# Reading an antibody interface on a GNAT family N-acetyltransferase

The target, a GNAT family N-acetyltransferase from Lactobacillaceae: MICSVIIKNNKLAFQEYKTMSQKLSFQKASENDLEQIVSMYRISFKKLYDRYHDEKTSPYKEPAEVIQRKIRQNSSFFFFITEDRVRVGLIRVMLDPKQPNAKISPLLVLPSFQGQKIAQHALAAIENLFPDIKTWYVDTIKQEDKLVHLYLKCGYKIIEDKNQNIQPGMDLVFFSKES

The starting antibody Fv, with heavy and light variable domains: VH: QVQLQQSGAELVKPGASVKLSCKASGYTFTDHNIYWVKQRPGQGLEWIGEIDPEEGDTNFNEKFKSKATLTVDKSSSTAYMQLSSLTSEDSAVYYCTRLPGIRYWGQGTLVTVSA VL: DIQMTQSPASLSVSVGETVTITCRASENLDGLLAWYQQKQGKSPQLLVYAAKFLADGVPSRFSGSGSGTQYSLKINSLQSEDFGSYYCQHKDDDTVTFGGGTKLEIK

Structure prediction before any mutation:
Amino acid sequence: MICSVIIKNNKLAFQEYKTMSQKLSFQKASENDLEQIVSMYRISFKKLYDRYHDEKTSPYKEPAEVIQRKIRQNSSFFFFITEDRVRVGLIRVMLDPKQPNAKISPLLVLPSFQGQKIAQHALAAIENLFPDIKTWYVDTIKQEDKLVHLYLKCGYKIIEDKNQNIQPGMDLVFFSKES
Amino acid sequence: QVQLQQSGAELVKPGASVKLSCKASGYTFTDHNIYWVKQRPGQGLEWIGEIDPEEGDTNFNEKFKSKATLTVDKSSSTAYMQLSSLTSEDSAVYYCTRLPGIRYWGQGTLVTVSA
Amino acid sequence: DIQMTQSPASLSVSVGETVTITCRASENLDGLLAWYQQKQGKSPQLLVYAAKFLADGVPSRFSGSGSGTQYSLKINSLQSEDFGSYYCQHKDDDTVTFGGGTKLEIK
Repeated sequence: MICSVIIKNNKLAFQEYKTMSQKLSFQKASENDLEQIVSMYRISFKKLYDRYHDEKTSPYKEPAEVIQRKIRQNSSFFFFITEDRVRVGLIRVMLDPKQPNAKISPLLVLPSFQGQKIAQHALAAIENLFPDIKTWYVDTIKQEDKLVHLYLKCGYKIIEDKNQNIQPGMDLVFFSKES
Repeated sequence: QVQLQQSGAELVKPGASVKLSCKASGYTFTDHNIYWVKQRPGQGLEWIGEIDPEEGDTNFNEKFKSKATLTVDKSSSTAYMQLSSLTSEDSAVYYCTRLPGIRYWGQGTLVTVSA
Repeated sequence: DIQMTQSPASLSVSVGETVTITCRASENLDGLLAWYQQKQGKSPQLLVYAAKFLADGVPSRFSGSGSGTQYSLKINSLQSEDFGSYYCQHKDDDTVTFGGGTKLEIK
């Protein structure tokens, strides 16, 4: 299913992928979902924006037209993370056009649904949806210990020479995971 | 199908303790926090606390920190709540659930504290 | 410590009428508000999440709206199965808060 969808015009994105428990699935977003995606960005990134006031890299105020362009990109896929018929989160997969690499940006779980290990399961399940990808990349705020711990727990490793200072008190730390 | 099946009704005396159970099935027990909610007769819902079944970590509504103790038994996929030093104010239906936004609630356990 | 006030506390209405229930919070919730329906003798059921999105299978006569500190649940053309109690709910990393509830009764 996954390989054939990639070969057959990426139709994989229109099919649900279920975990071992069969309660979490991915639903590909389209331009018709723009309002909901924007709402999820505003809700989910507000706390980090309030803490750091990052005007340069924060998704919190990303304009709707920029998000719309990301939905339209051929190598960029937004998926709703769906559990029990509720869209509890959002994950975007960015495929490298020439290498078997992917980057996740963003991964969010609506704060109302945190404490359910949804992000952890989505990170594991998304790899199975893209079996041809050999290396996965993510980045997060170094000072956010819970986010750093999440990726380490999921088997990601810090890329030691890639930390990027964004402003005083806020650094990006970068991770990779071999599939 | 996900189910949270709670223990039966309890009739207890003031000053005693009671231990309520919530057995989970149809999903991997350690994947979801279990929340406990109190509802007194004719009244609204109150959050008591939550427990992470994998790590055993708990988080409580301040009002209930000295009243409730939350535990789990991973081998039986069962969450427990013990209520101590019971008074008439503790007479209520108690629910376990996977909150929020998920429709899986236990059926509730009625606790009646009566002299 | 977020406080949430629902109004009205109770409401007597007839089938076919339109009802609006409100929830006011002591501080900005940033849209992190859910609505639950509880029928007599039953567990609560999710209706609305993130202020305005219907849970799957919820009839379209239900709608949620609001932002900041004020939120509403609207029920158009009330049906007999809609009577019961309604609760707003907020959850963040640290706390879960319910509104006081609104009891919707047959007139």

The site includes helical residues from Glu35 to Lys46, a strand-and-loop stretch from Glu83 to Val88, and a loop from Leu110 to Lys117 that leads into a helix bearing Ile118 and His121. Binder residues are marked heavy or light, and all others belong to the target. Numbering runs sequentially along each chain.

Every structure and binding effect here is computed, not measured. Each variant is compared with the baseline, the best design so far.

## CDR-H1

Problem: Which way does heavy Y35N shift predicted affinity?

Solution: Neither way; affinity is likely unchanged. Heavy Tyr35 only grazes Gln114, Gly115 and Gln116, and the smaller asparagine makes no lasting contact. Light Lys91 also loses its hydrogen bond to the Gln114 backbone, apparently at little cost.

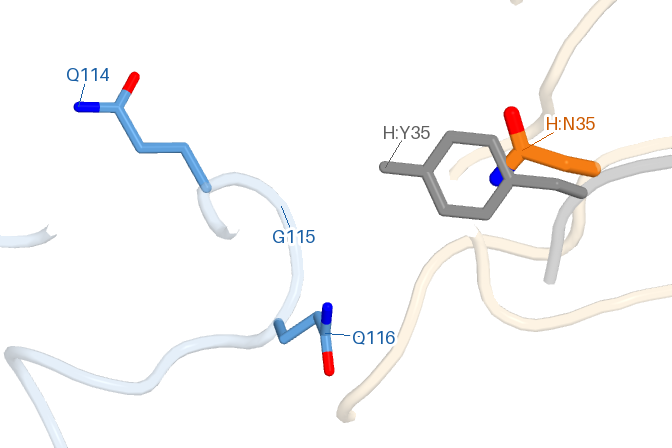
Heavy Y35N beside Gln114, Gly115 and Gln116, with the old side chain gray, the new one orange and target residues blue. Each close-up shows one of several predicted models, with close polar atoms joined by dashes; the text follows the consensus of the predictions, so the two can differ.

Problem: Does heavy H32Y make the binder stick better in the model?

Solution: No, predicted binding stays roughly where it is. Heavy His32 hydrogen-bonds to Glu83 and Gln116. Tyrosine keeps the Glu83 bond and the packing on Gln116, and trades the Gln116 bond for packing on Glu83. Either polar ring seems to serve.

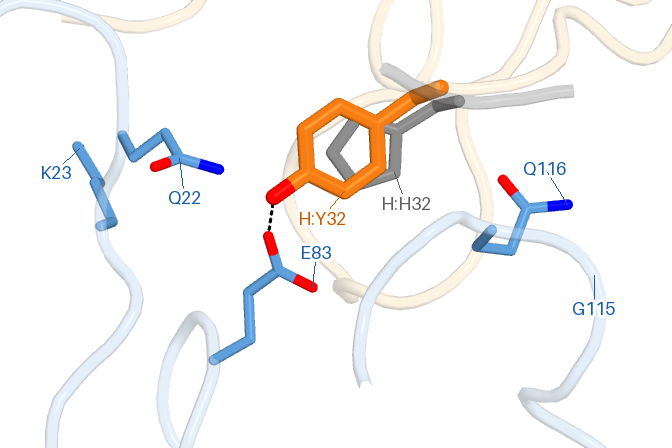
Heavy H32Y with Glu83, Gly115 and Gln116.

Problem: Should we expect heavy Y27R to boost binding?

Solution: No, expect no change. Heavy Tyr27 has no stable contact, and arginine merely brushes Met20. Heavy Leu99 gains packing on Gln116 while heavy His32 loses its bond there, plausibly an even exchange.

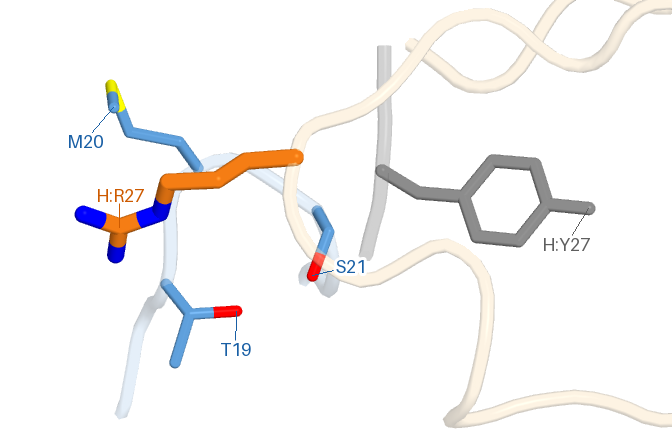
Heavy Y27R near Thr19, Met20 and Ser21, with the old binder laid onto the new pose.

## The light-chain face and neighbouring heavy loops

Problem: In which direction does light D30H move predicted affinity?

Solution: Neither; it likely holds steady. Aspartate and histidine both rest against Lys46, which suggests that this contact does not need a negative charge.

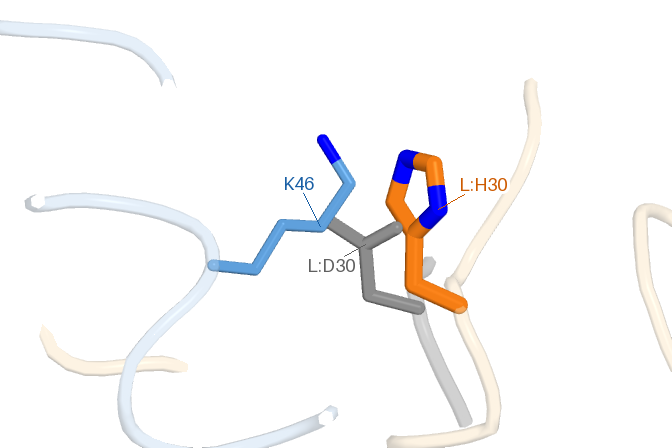
Light D30H beside Lys46.

Problem: Does light Y49T improve modelled binding?

Solution: No, predicted binding is far worse. Light Tyr49, a framework residue, lies against Val86, Arg87, Leu110 and Phe113 and hydrogen-bonds to the Arg87 backbone. With threonine, the model finds no reliable binding arrangement. A short side chain probably cannot span this largely hydrophobic patch.

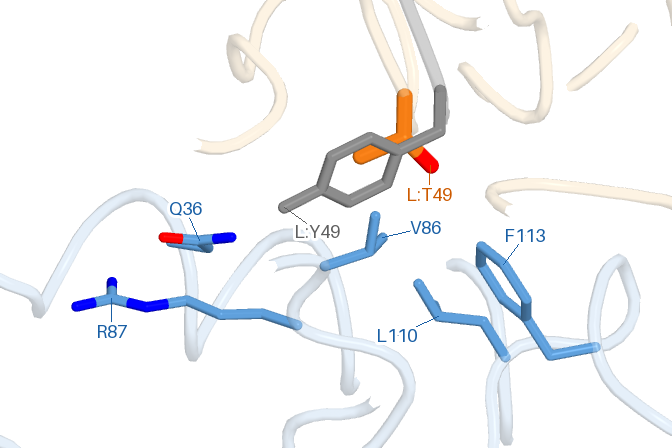
Light Y49T with Gln36, Val86, Arg87, Leu110 and Phe113.

Problem: Should we expect a boost from heavy Y27L + heavy D31L + heavy L99P + light A50P?

Solution: No, expect a steep decline. In the baseline, heavy Tyr27 has no lasting contact, heavy Asp31 bonds to and packs against His121, the heavy Leu99 backbone bonds to Gln116, and light Ala50 skims Ile43 and Leu110. The variant cannot be placed with confidence. Leucine cannot make side-chain hydrogen bonds, and prolines may distort the loops, but no single substitution can be blamed.

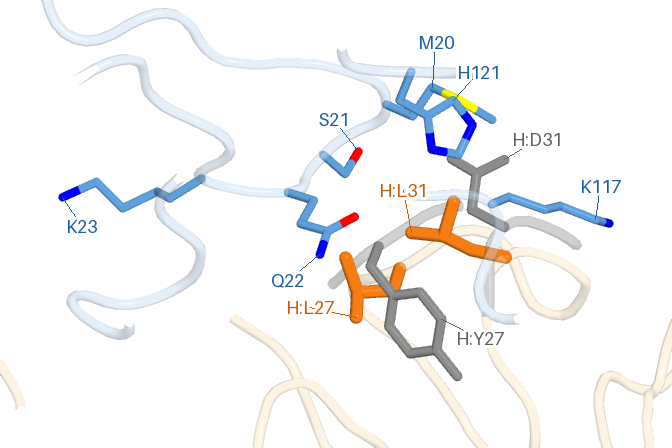
Heavy D31L + heavy Y27L with Met20, Ser21, Lys117 and His121.

Problem: Which way does light A55V shift predicted affinity?

Solution: Upward; affinity likely rises a great deal. Light Ala55 hardly reaches Val86, whereas valine packs against both Arg85 and Val86. Its two extra methyl groups probably fill a gap beside the patch that light Tyr49 covers. Although heavy Glu54 stops packing on Lys117, this variant becomes the baseline.

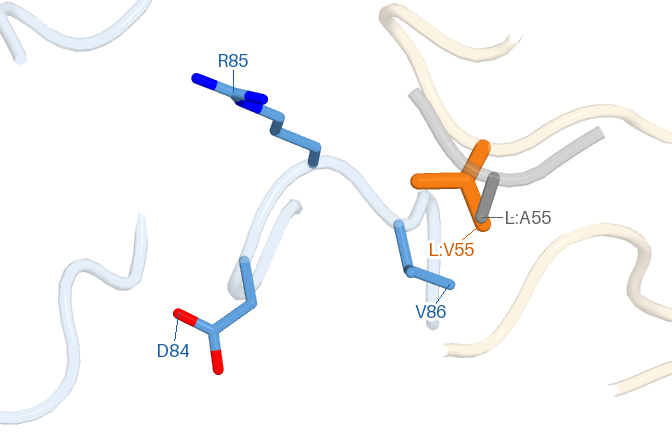
Light A55V with Asp84, Arg85 and Val86.

Problem: Does heavy E55Q + light D30W + light A50W + light D92L tighten modelled binding?

Solution: No, predicted binding is much weaker. Light Trp30 leaves Lys46 for Ser39, Arg42 and Ile43. Light Trp50 reaches Met40, Leu110 and the Arg87 backbone, where alanine only brushes Ile43. Light position 92 goes from grazing Pro111 to packing on Ile43, and heavy position 55 from no stable contact to skimming His149.

The binder shifts, gaining a salt bridge from heavy Asp57 to Lys146 but losing the hold of heavy Asp31 on His121 and the bond from light Tyr49 to Gln36. The combined bulk may displace a better fit.

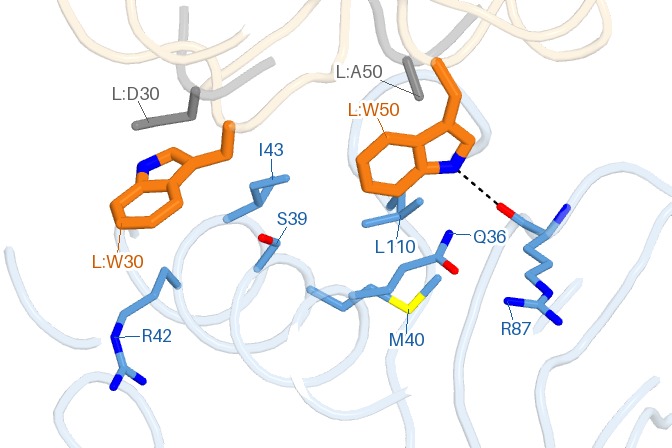
Light A50W + light D30W with Ser39, Met40, Arg42, Ile43, Arg87 and Leu110, with the old binder laid onto the new pose.

## CDR-H2, the CDR3 loops and CDR-L1

Problem: Should we expect heavy E54Y to strengthen binding?

Solution: No, expect about the same. In this baseline, heavy Glu54 makes only glancing contact with Lys117, and tyrosine finds no steady partner. Little seems to be at stake here.

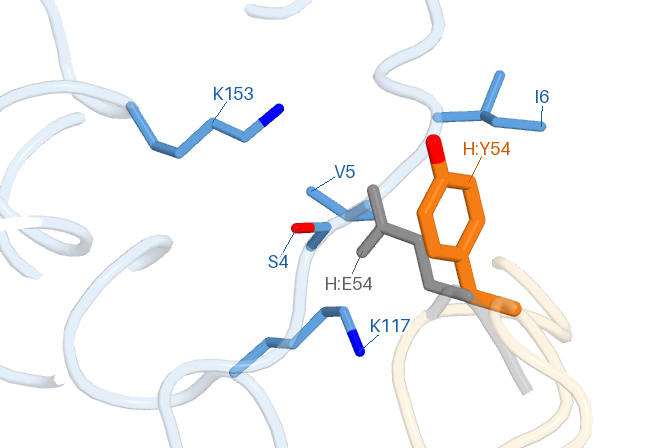
Heavy E54Y near Lys117 and Lys153.

Problem: Where does light D93I take predicted affinity?

Solution: Upward; affinity likely rises. Light Asp93 forms a salt bridge with Lys47, while isoleucine packs against Gln114. Surface salt bridges compete with water and can be worth less than nonpolar packing, which may explain the gain. Heavy His32 loses its bond to Gln116. This variant is the new baseline.

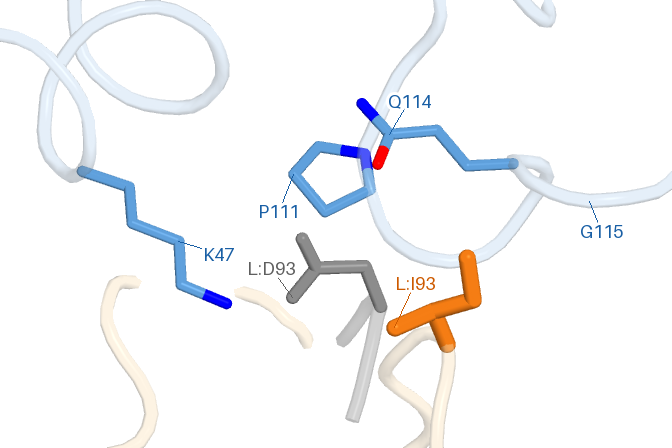
Light D93I with Lys47, Pro111 and Gln114.

Problem: Does heavy L99G + heavy G101A + heavy R103N + light G31N help the binder stick in the model?

Solution: Yes, predicted binding improves. Heavy Arg103 sits near the like-charged Arg85, whereas neutral asparagine hydrogen-bonds to the Asp84 backbone. Heavy Ala101 packs on Val86 and Phe113, where glycine has no lasting contact. Light Asn31 turns a glancing touch on Ile43 into packing, and heavy position 99 brushes Gln116 before and after.

Heavy Pro100 trades Val86 for Ile118, heavy Asp31 loses its His121 bond, and light Lys91 stops packing on Ser112. Less repulsion and closer packing are plausible causes, but the credit cannot be divided. All four substitutions enter the baseline.

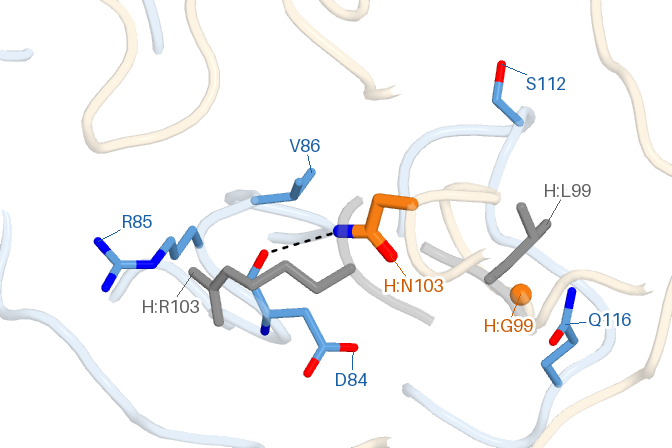
Heavy L99G + heavy R103N with Asp84, Arg85, Ser112 and Gln116.

## Around CDR-L2 and CDR-H3

Problem: Should we expect light Y49N to boost binding?

Solution: No, expect a decline. Asparagine keeps the Arg87 backbone bond and packing on Val86 and Phe113. It gives up the tyrosine's Gln36 bond and its packing on Arg87 and Leu110, so it seems only a partial replacement. Light Leu46 gains contact with Val86, but heavy Asn33 and heavy Asn103 lose their bonds to Gln116 and Asp84, respectively.

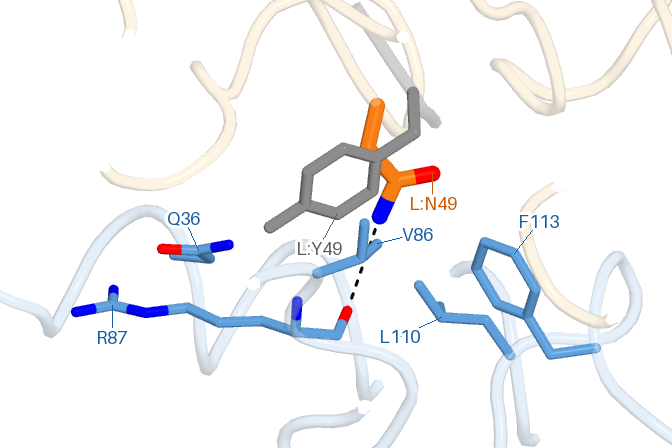
Light Y49N with Gln36, Val86, Arg87, Leu110 and Phe113.

Problem: Which way does light Y49G shift predicted affinity?

Solution: Downward; affinity likely drops sharply. Glycine keeps none of the tyrosine's contacts, and the same two heavy-chain bonds disappear. New contacts from light Leu46 to Val86, and from heavy Tyr35 and heavy Pro100 to Gln116, do not compensate. Taken together, the variants at light position 49 suggest that both the ring's coverage and its hydrogen bonding matter.

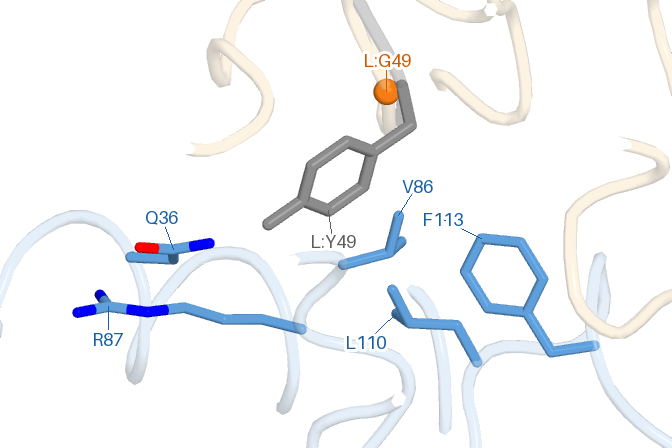
Light Y49G with Gln36, Val86, Arg87, Leu110 and Phe113.

Problem: Does heavy I102F improve modelled binding?

Solution: No, predicted binding stays about level. Neither side chain steadily meets the target, so the larger ring probably has nothing to bury. Heavy Asn103 gains packing on Asp84, with no evident benefit.

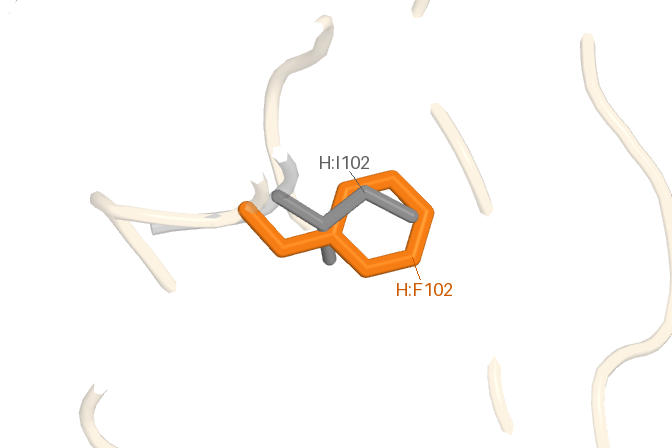
Heavy I102F, with no target residue close enough to be drawn.

Problem: Should we expect a boost from light F53R?

Solution: No, expect a large decline. Light Phe53 lies on Gln36 and Ser39. Arginine bonds to Gln36 and packs on it and Arg87, but leaves Ser39 and brings two positive charges together. Light Tyr49 loses its Gln36 bond and heavy Asn33 its hold on Gln116, despite small gains elsewhere. Lost ring packing and repulsion probably both contribute.

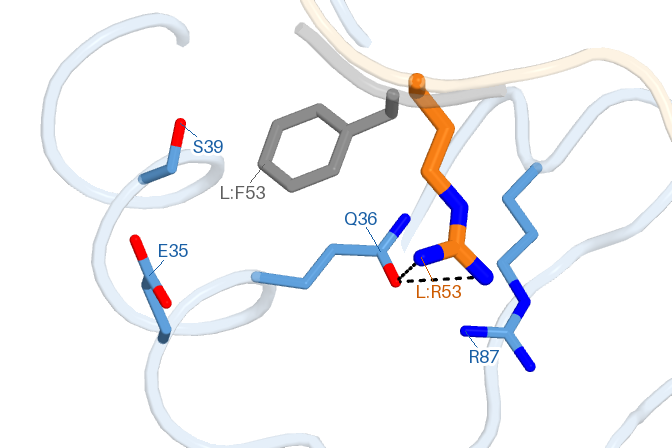
Light F53R with Glu35, Gln36, Ser39 and Arg87.

Problem: In which direction does light F53N move predicted affinity?

Solution: Downward; affinity likely drops. Asparagine only grazes Gln36, the Ser39 packing disappears, and light Tyr49 again loses its Gln36 bond. That a neutral side chain also falls short points to the ring's value, while the milder loss fits the absence of repulsion.

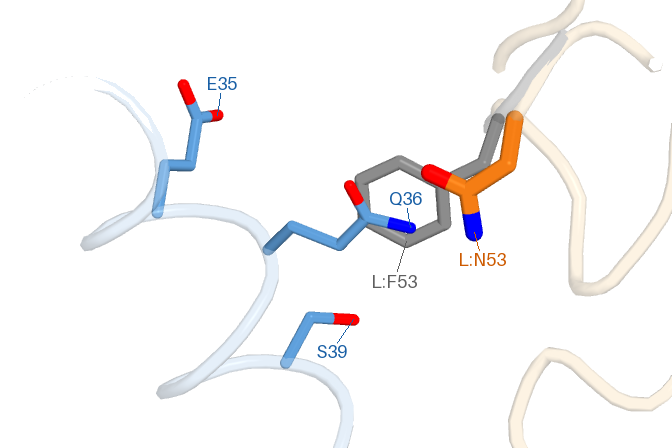
Light F53N with Glu35, Gln36 and Ser39.

## What this target wants

The best design overall carries heavy L99G + heavy G101A + heavy R103N + light G31N + light A55V + light D93I. Its interface is modelled confidently, and it is predicted to bind far better than the start.

Its sequence: VH: QVQLQQSGAELVKPGASVKLSCKASGYTFTDHNIYWVKQRPGQGLEWIGEIDPEEGDTNFNEKFKSKATLTVDKSSSTAYMQLSSLTSEDSAVYYCTRGPAINYWGQGTLVTVSA VL: DIQMTQSPASLSVSVGETVTITCRASENLDNLLAWYQQKQGKSPQLLVYAAKFLVDGVPSRFSGSGSGTQYSLKINSLQSEDFGSYYCQHKDIDTVTFGGGTKLEIK

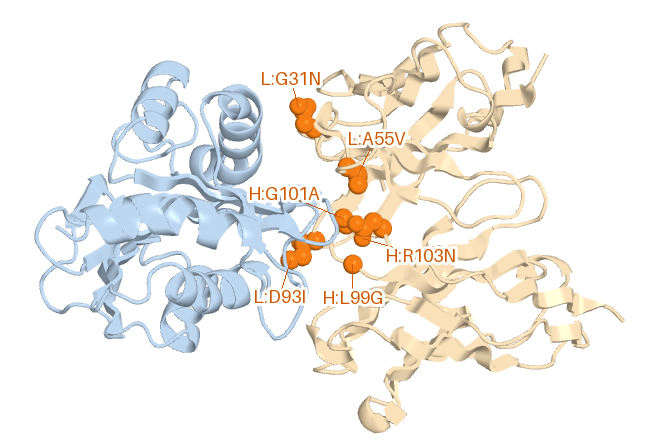
The whole final complex, with the target pale blue, the binder pale orange and side chains that differ from the start as orange spheres.

The predictions favor close coverage of Val86, Leu110 and Phe113. Light position 49 wants tyrosine, which spans that patch and bonds to Gln36 and the Arg87 backbone. Light position 53 wants phenylalanine against Gln36 and Ser39, and light position 55 wants a compact hydrophobic residue such as valine against Arg85 and Val86.

They also prefer isoleucine to aspartate at light position 93, although its Gln114 contact is not evident in the final model. Heavy Gly99, heavy Ala101, heavy Asn103 and light Asn31 are favored as a set.

Polar contacts surround this core. Heavy Arg98 pairs with Glu83 and Asp84, heavy Asp52 with Lys117, and light Lys52 with Glu35, though none of these is tested by substitution. Heavy positions 27, 32, 35, 54 and 102 and light position 30 tolerate the single substitutions tried.

The predictions argue against shrinking light Tyr49, losing the ring of light Phe53, or placing positive charge beside Arg87. More tentatively, they discourage adding several bulky residues or loop prolines at once.